Student: How does a small protein grip a largely helical surface that mixes basic and polar side chains with exposed hydrophobic ones? That is the problem posed by this TrfB-related DNA-binding protein from Aeromonas.

The target sequence is: MSAAKTMSNEEFEKVTKGLGIRPQSLQMARQVIVLGYSQADVARSHGVSKSAVSQLVKRIYAARAPAGFVMLNLPVPESLAEALVHFSTLALKNPVLMLGEEAEANAKSLLLEVLEGKGEPTEGEAEC

The starting 82-residue minibinder is: SSELEEEARRIARRYVKAAFGDDVVSIDIDLEYNDFEDMYVLDIKVRLKDGLTAKSLLFVELDEGEISGSTLSPPYFFPDDQ

Predicted structure:
Amino acid sequence: MSAAKTMSNEEFEKVTKGLGIRPQSLQMARQVIVLGYSQADVARSHGVSKSAVSQLVKRIYAARAPAGFVMLNLPVPESLAEALVHFSTLALKNPVLMLGEEAEANAKSLLLEVLEGKGEPTEGEAEC
Amino acid sequence: SSELEEEARRIARRYVKAAFGDDVVSIDIDLEYNDFEDMYVLDIKVRLKDGLTAKSLLFVELDEGEISGSTLSPPYFFPDDQ
């Protein structure tokens, strides 16, 4: 039987593929994240500081998308970049709404609200 | 170098502005260098007007003295702590 895991090996490979992490660092991180060893034991075993292991583990978790989300690296129109960051932030603030049968409808409604609030012309320029 | 640290901090502040806009009460950024991984690690804490705190991590990777990439964690939200 396996120990308790925080990430499957398949997900670990997917998350770490684009991060440029050295083989020794990948081994340490897999021992913590997939195999469930403590950070202190892994650090001791590899002769590195616990802080270096902790920060490596945090970096890998930072690259993982929460449930109902995906991490994308895509070009977007510069004029919408802030709105898309804002949308992502609001969705992450209410992550349960991004799960379940209404997830797509909730996400679409939120995105439209962000875009309309961002670009809504509610103030005119000074009178001419 | 201090120039690279300033650029990393600028990246973090640009994110905070885009993510939270006018909802920001305060920003606290703690920057460390991880020499084993050759990267800056920025711990970003943002207090918001609605009584929540958002925490995010920014990892700024270096290659031959230049920023080669960055990874930003999704923010986590907590009630403000005492």

Tutor: It has to bury the hydrophobic parts without leaving polar groups short of partners. Every structure and verdict here comes from computation, not from measured affinity. Each round is compared with the parent, the best design so far.

Student: What happens when the binder's Asn34, on its first strand, goes to Ile?

Tutor: Predicted binding is about unchanged, so the parent stays. Asn34 hydrogen-bonds to the target's Gln55, whereas Ile rests against Gln55 and Ala52. Packing may compensate for the lost bond, though neighboring contacts shift too.

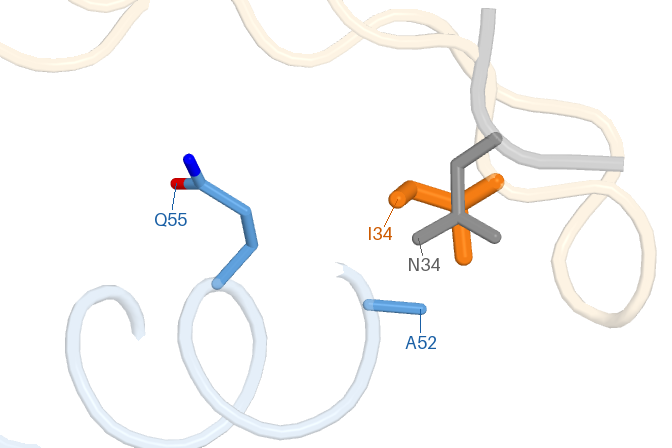
Asn34 to Ile near Ala52 and Gln55, with the old side chain gray, the new one orange and target residues blue. Only one of the repeated predictions is pictured each time, with dashes for its possible hydrogen bonds; some don't hold up in repeat predictions, and the text doesn't count them.

Student: What about Phe20 to Ile, in the binder's first helix?

Tutor: That is predicted to impair binding. The ring lies against the target's Thr89, which the shorter, branched Ile hardly reaches. The binder's Phe77 picks up contact with Thr89, apparently without making up the difference.

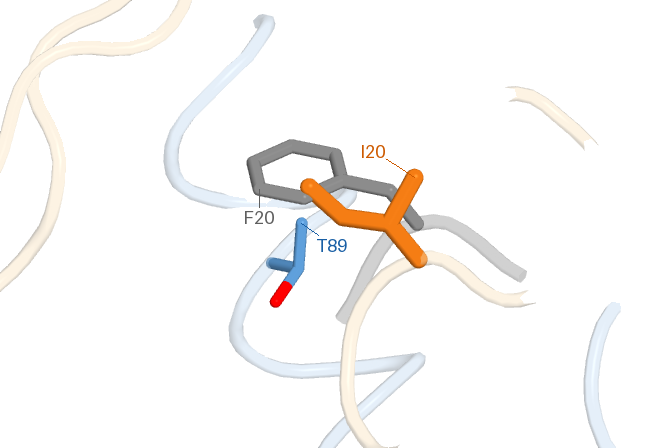
Phe20 to Ile, beside the target's Thr89.

Student: And Asn34 to Met?

Tutor: Predicted binding stays much the same, and Asn is retained. Met gives up the hydrogen bond and lies along the target's Gln55 and Leu56. As with Ile, nonpolar contact seems an even trade here.

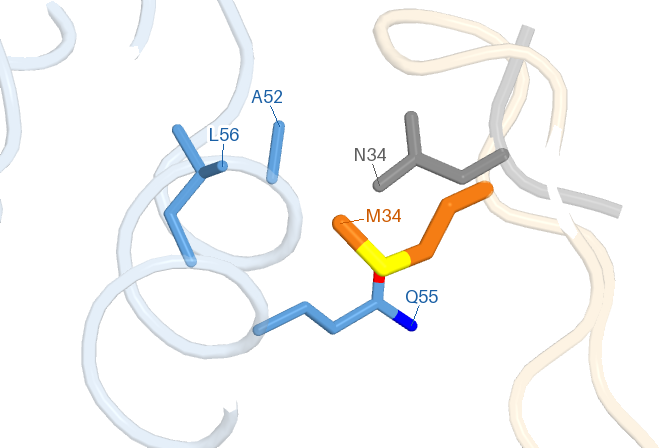
Asn34 to Met, with the target's Ala52, Gln55 and Leu56.

Student: On the second strand, how does Met39 to Glu fare?

Tutor: The mutation is computed to be neutral and is not kept. Met packs against the target's Gln55 and Arg59, while Glu forms a salt bridge with Arg59. The charge pair plausibly offsets the lost packing.

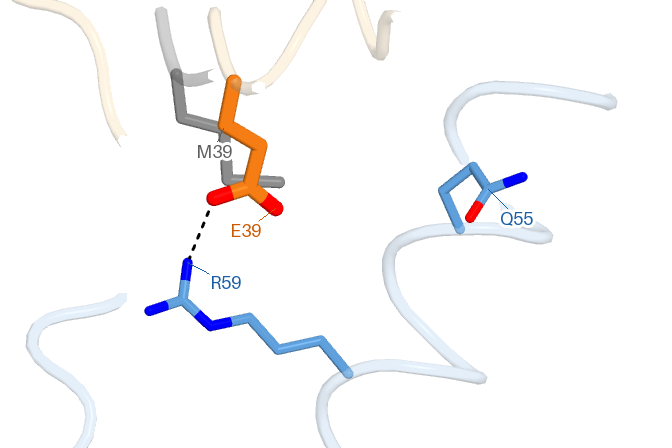
Met39 to Glu, near the target's Gln55 and Arg59.

Student: What does Glu37 to Arg do, in the loop before that strand?

Tutor: Predicted binding is sharply reduced. Glu37 hydrogen-bonds to the target's Ser25, but with Arg the binder has no reliable placement, so new contacts cannot be read. A positive charge near the target's Arg22 and Arg59 may be repelled.

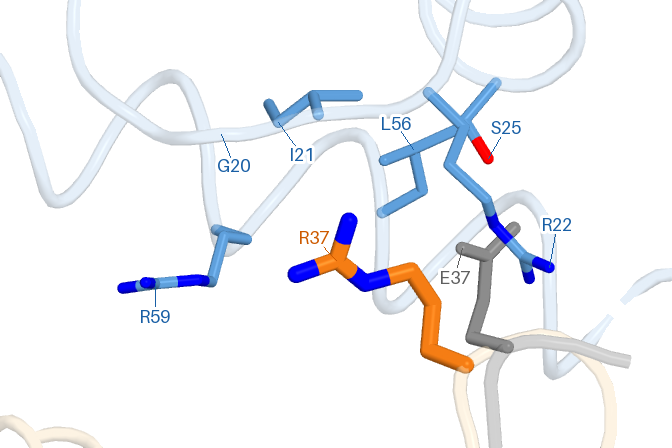
Glu37 to Arg, with the target's Gly20, Ile21, Arg22, Ser25, Leu56 and Arg59.

Student: Suppose Leu58 goes to Met on the third strand, and Pro75 to Leu in a later loop?

Tutor: The pair is predicted to improve binding, giving a new parent. Neither residue at 58 touches the target consistently. Pro75 sits against the target's Leu92, whereas Leu75 meets Thr89. Covering threonine's methyl group could help, but the two mutations are not tested separately.

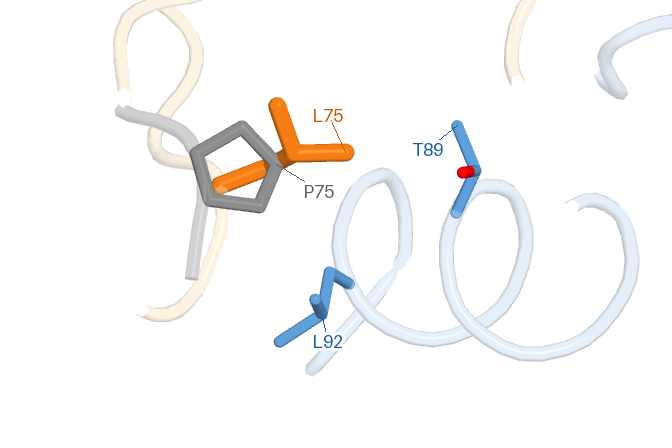
Pro75 to Leu, with the target's Thr89 and Leu92.

Student: How about Phe59 to Tyr, also on the third strand?

Tutor: It is computed to be unfavorable. The binder's Phe59 spans the target's Lys58, Arg59 and Ala62, and Tyr keeps only Arg59. Lysine and arginine have hydrocarbon stems that can support a ring, and the added hydroxyl probably disturbs that fit.

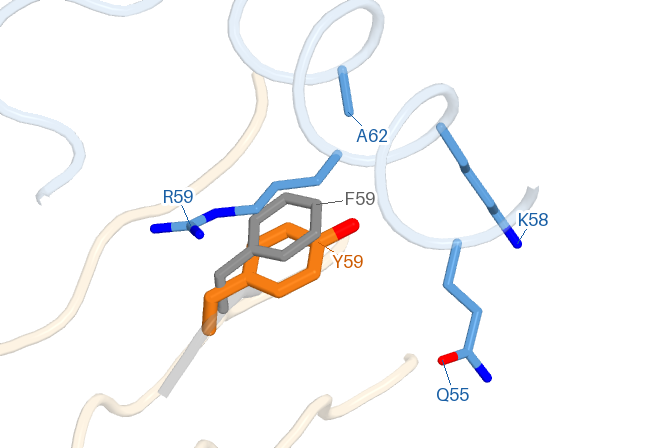
Phe59 to Tyr, among the target's Gln55, Lys58, Arg59 and Ala62.

Student: And Thr71 to Gln, on the fourth strand?

Tutor: Predicted binding is improved, and Gln71 joins the parent. Thr makes no lasting target contact, while Gln hydrogen-bonds to both the backbone and side chain of Arg59. Its longer reach and its amide, which can donate and accept, likely explain this. The binder's Ala19 also regains a backbone hydrogen bond to the target's His86.

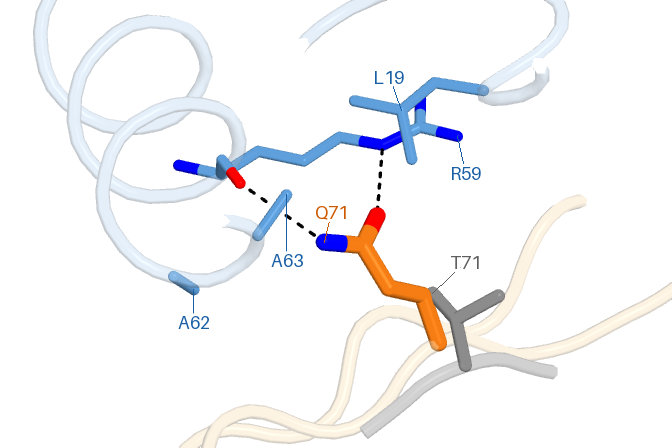
Thr71 to Gln, with the target's Leu19, Arg59, Ala62 and Ala63.

Student: What comes of combining Ala19 to Ser, Asp23 to Glu, Glu61 to Val and Ile67 to Val?

Tutor: Together they are computed to be favorable, and all four are carried forward. In the first helix, Ser19 keeps alanine's backbone bond to the target's His86 and its packing on Thr89, and adds a hydrogen bond to Thr89. On the third strand, Val61 loses glutamate's salt bridge and only grazes the target's Arg59. Positions 23 and 67 make no regular target contact before or after. The new bond is a plausible contributor, but no single mutation can take the credit.

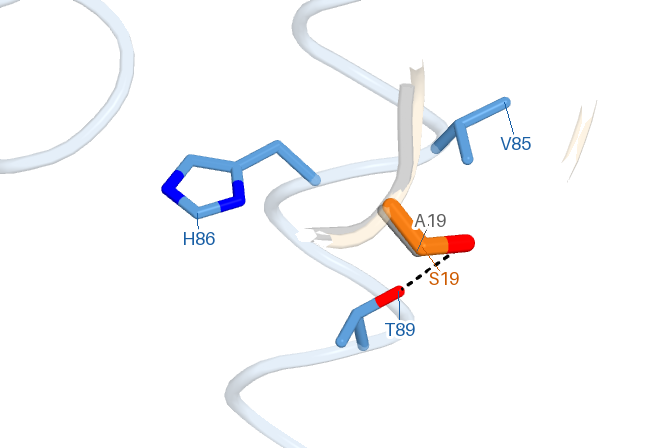
Ala19 to Ser, near the target's Val85, His86 and Thr89.

Student: What if the binder's Phe59 goes to Gln?

Tutor: This is predicted to impair binding severely. Of the ring's three target partners, only Arg59 remains. The binder's Met39 also loses its packing and Gln71 its bond to the target backbone, despite a new salt bridge from the binder's Asp43 to Lys58. The ring may hold this whole patch in position.

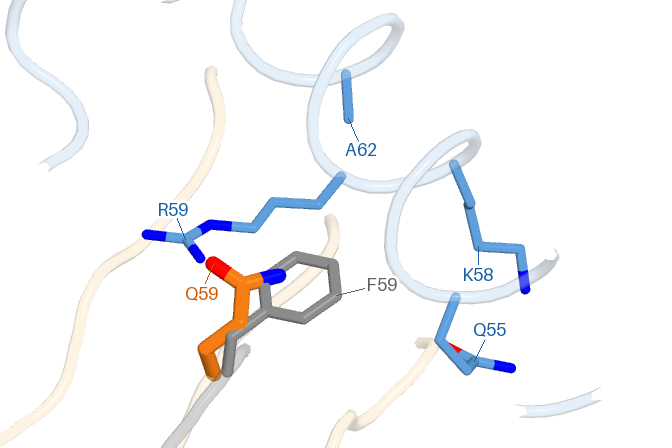
Phe59 to Gln, with the target's Gln55, Lys58, Arg59 and Ala62.

Student: And Glu37 to Thr together with Val41 to Phe, on the second strand?

Tutor: Predicted binding is greatly reduced. Thr37 drops the bond to the target's Ser25. Phe41 extends valine's contact with Gln55 to Lys58, but the binder's Asn34 loses a bond to the backbone of Ala52. The missing acid, crowding by the ring, or both could be responsible.

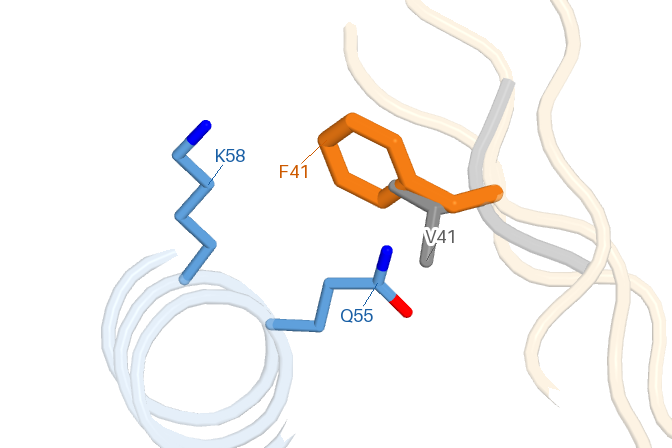
Val41 to Phe, beside the target's Gln55 and Lys58.

Student: How does Val61 to Leu compare with the parent?

Tutor: Predicted binding is essentially unchanged, so Val remains. Leu is long enough to pack against the target's Arg59, which Val only brushes, but that extra contact seems to count for little.

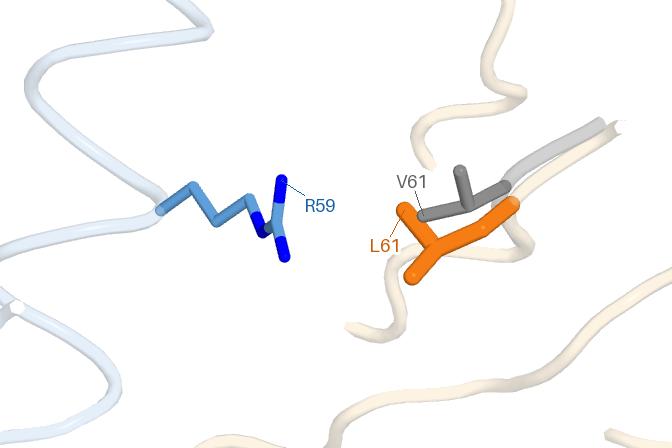
Val61 to Leu, beside the target's Arg59.

Student: What about Phe20 to Gln and Phe59 to Gln at once?

Tutor: The combination is computed to be highly unfavorable. Both rings are gone, one from the target's Thr89 and the other from Lys58, Arg59 and Ala62, and no dependable binding arrangement emerges. Gln59 alone already carries a large predicted penalty, so the share of Gln20 is unknown.

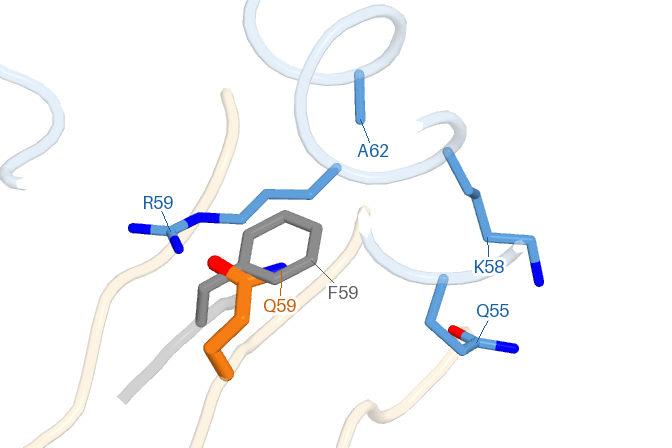
Phe59 to Gln, shown with the target's Gln55, Lys58, Arg59 and Ala62.

Student: On the fifth strand, what does Phe77 to Asn do?

Tutor: It is predicted to impair binding substantially. Phe77 covers the target's Leu92 and Lys93, while the small, polar Asn holds no steady contact. The salt bridge from the binder's Asp50 to Lys93 also disappears, suggesting that the ring helps seat this end of the interface.

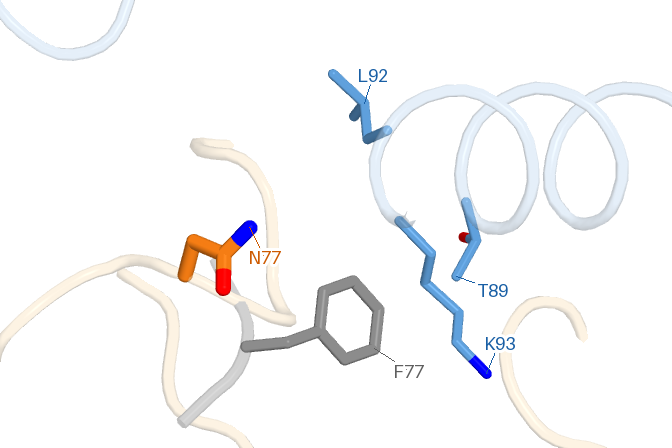
Phe77 to Asn, with the target's Thr89, Leu92 and Lys93.

Student: And Phe20 to Ser?

Tutor: Predicted binding is heavily reduced. Ser scarcely meets the target's Thr89, and the binder's Ser19 loses its hydrogen bond to that residue. Taken with Ile, this suggests the position needs the ring's reach and bulk.

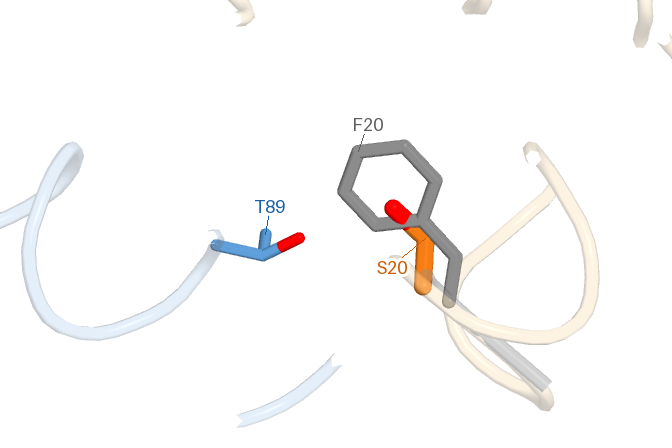
Phe20 to Ser, next to the target's Thr89.

Student: How does Tyr76 to His, on the fifth strand, turn out?

Tutor: There is no clear change in predicted binding, and Tyr stays. It only skims the target's Pro66, and His makes no persistent contact, so there is probably little to lose.

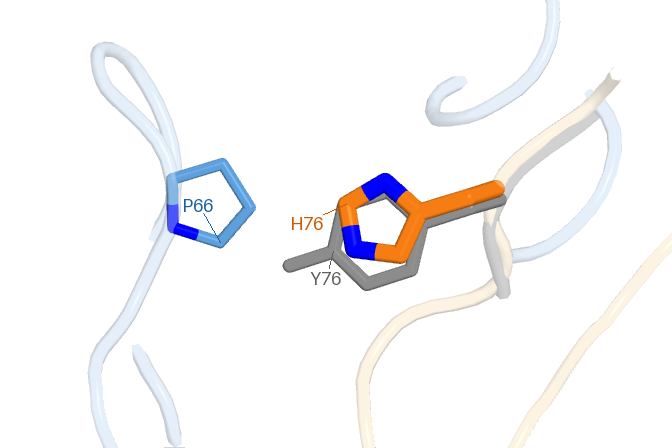
Tyr76 to His, near the target's Pro66.

Student: What about two loop mutations, Glu37 to Tyr and Ser73 to Leu?

Tutor: They are computed to be strongly unfavorable. In the parent, Glu37 bonds to the target's Ser25 and Ser73 nestles against Ala62, but the variant cannot be placed with confidence. Losing the acid or adding bulk at either site might explain it.

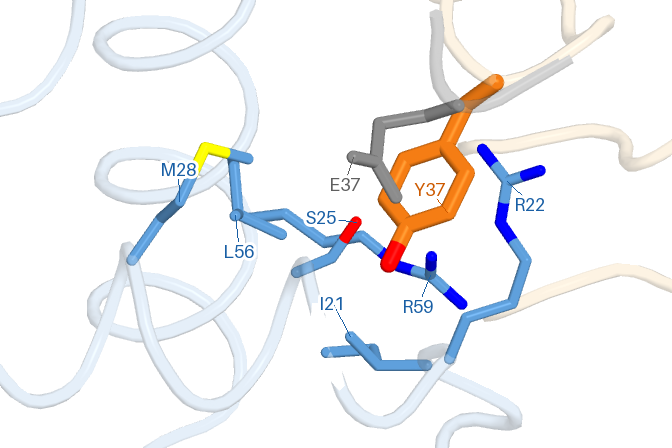
Glu37 to Tyr, with the target's Ile21, Arg22, Ser25, Met28, Leu56 and Arg59.

Student: And Met39 to Leu?

Tutor: Predicted binding is reduced. Leu keeps methionine's contact with the target's Arg59 but loses Gln55, and a new contact from the binder's Gln71 to the target's Leu19 does not rescue it. Glu, tolerated in an earlier parent, also loses Gln55 but offers a salt bridge. Leu seems to lack such compensation.

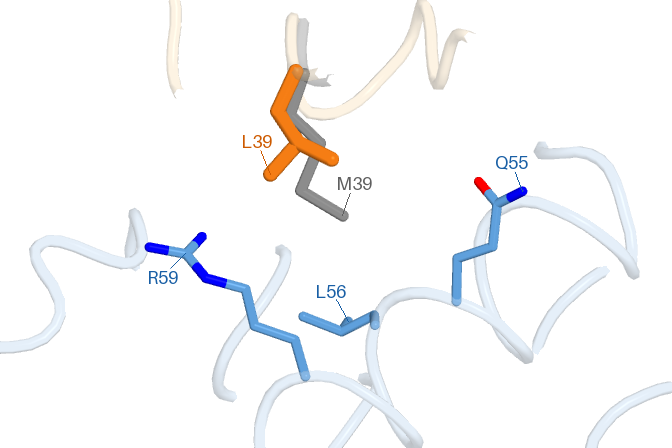
Met39 to Leu, with the target's Gln55, Leu56 and Arg59.

Student: What happens with Phe59 to Trp plus Tyr76 to Val?

Tutor: The pair is predicted to impair binding greatly. Trp still touches the target's Lys58, Arg59 and Ala62, while Val76 loses the faint contact with Pro66. The binder's Asn34 loses its bond to the Ala52 backbone, and Met39 leaves Gln55. The larger ring may displace the sheet, though Val76 could contribute too.

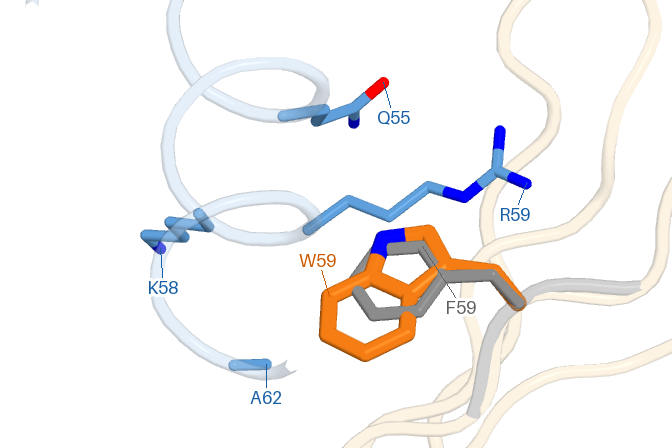
Phe59 to Trp, among the target's Gln55, Lys58, Arg59 and Ala62.

Student: Which design comes out best overall?

Tutor: The parent carrying Ser19, Glu23, Met58, Val61, Val67, Gln71 and Leu75. Its modelled interface is confident, and its predicted binding is far better than the starting design's.

Its sequence is: SSELEEEARRIARRYVKASFGDEVVSIDIDLEYNDFEDMYVLDIKVRLKDGLTAKSLMFVVLDEGEVSGSQLSPLYFFPDDQ

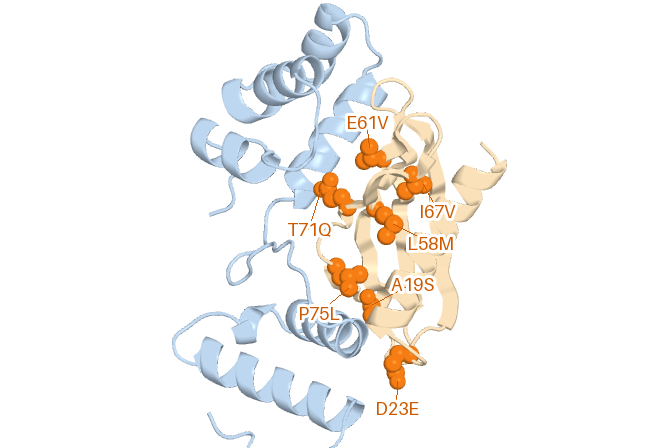
The final complex, with the target pale blue, the binder pale orange and side chains that differ from the start as orange spheres.

Student: So what does this target want from a binder?

Tutor: The predictions favor three phenylalanines: the binder's Phe20 on the target's Thr89, Phe59 across Lys58, Arg59 and Ala62, and Phe77 on Leu92 and Lys93. The binder's Phe36 also covers Arg22, Gln24, Met28 and Val48, but is never varied.

Around these rings, they favor polar groups that reach a partner: the binder's Glu37 to the target's Ser25, and Gln71 to Arg59. Ser19 and Leu75 both meet Thr89, though each is supported only as part of a combination. Binder position 39 suits Met or Glu better than Leu, while 34, 61 and 76 allow some variation.

They disfavor smaller or more polar replacements for the three tested rings, even Tyr at 59, and a positive charge at 37. Added bulk at 41, 59 or 73 is suspect, although the evidence comes only from paired mutations.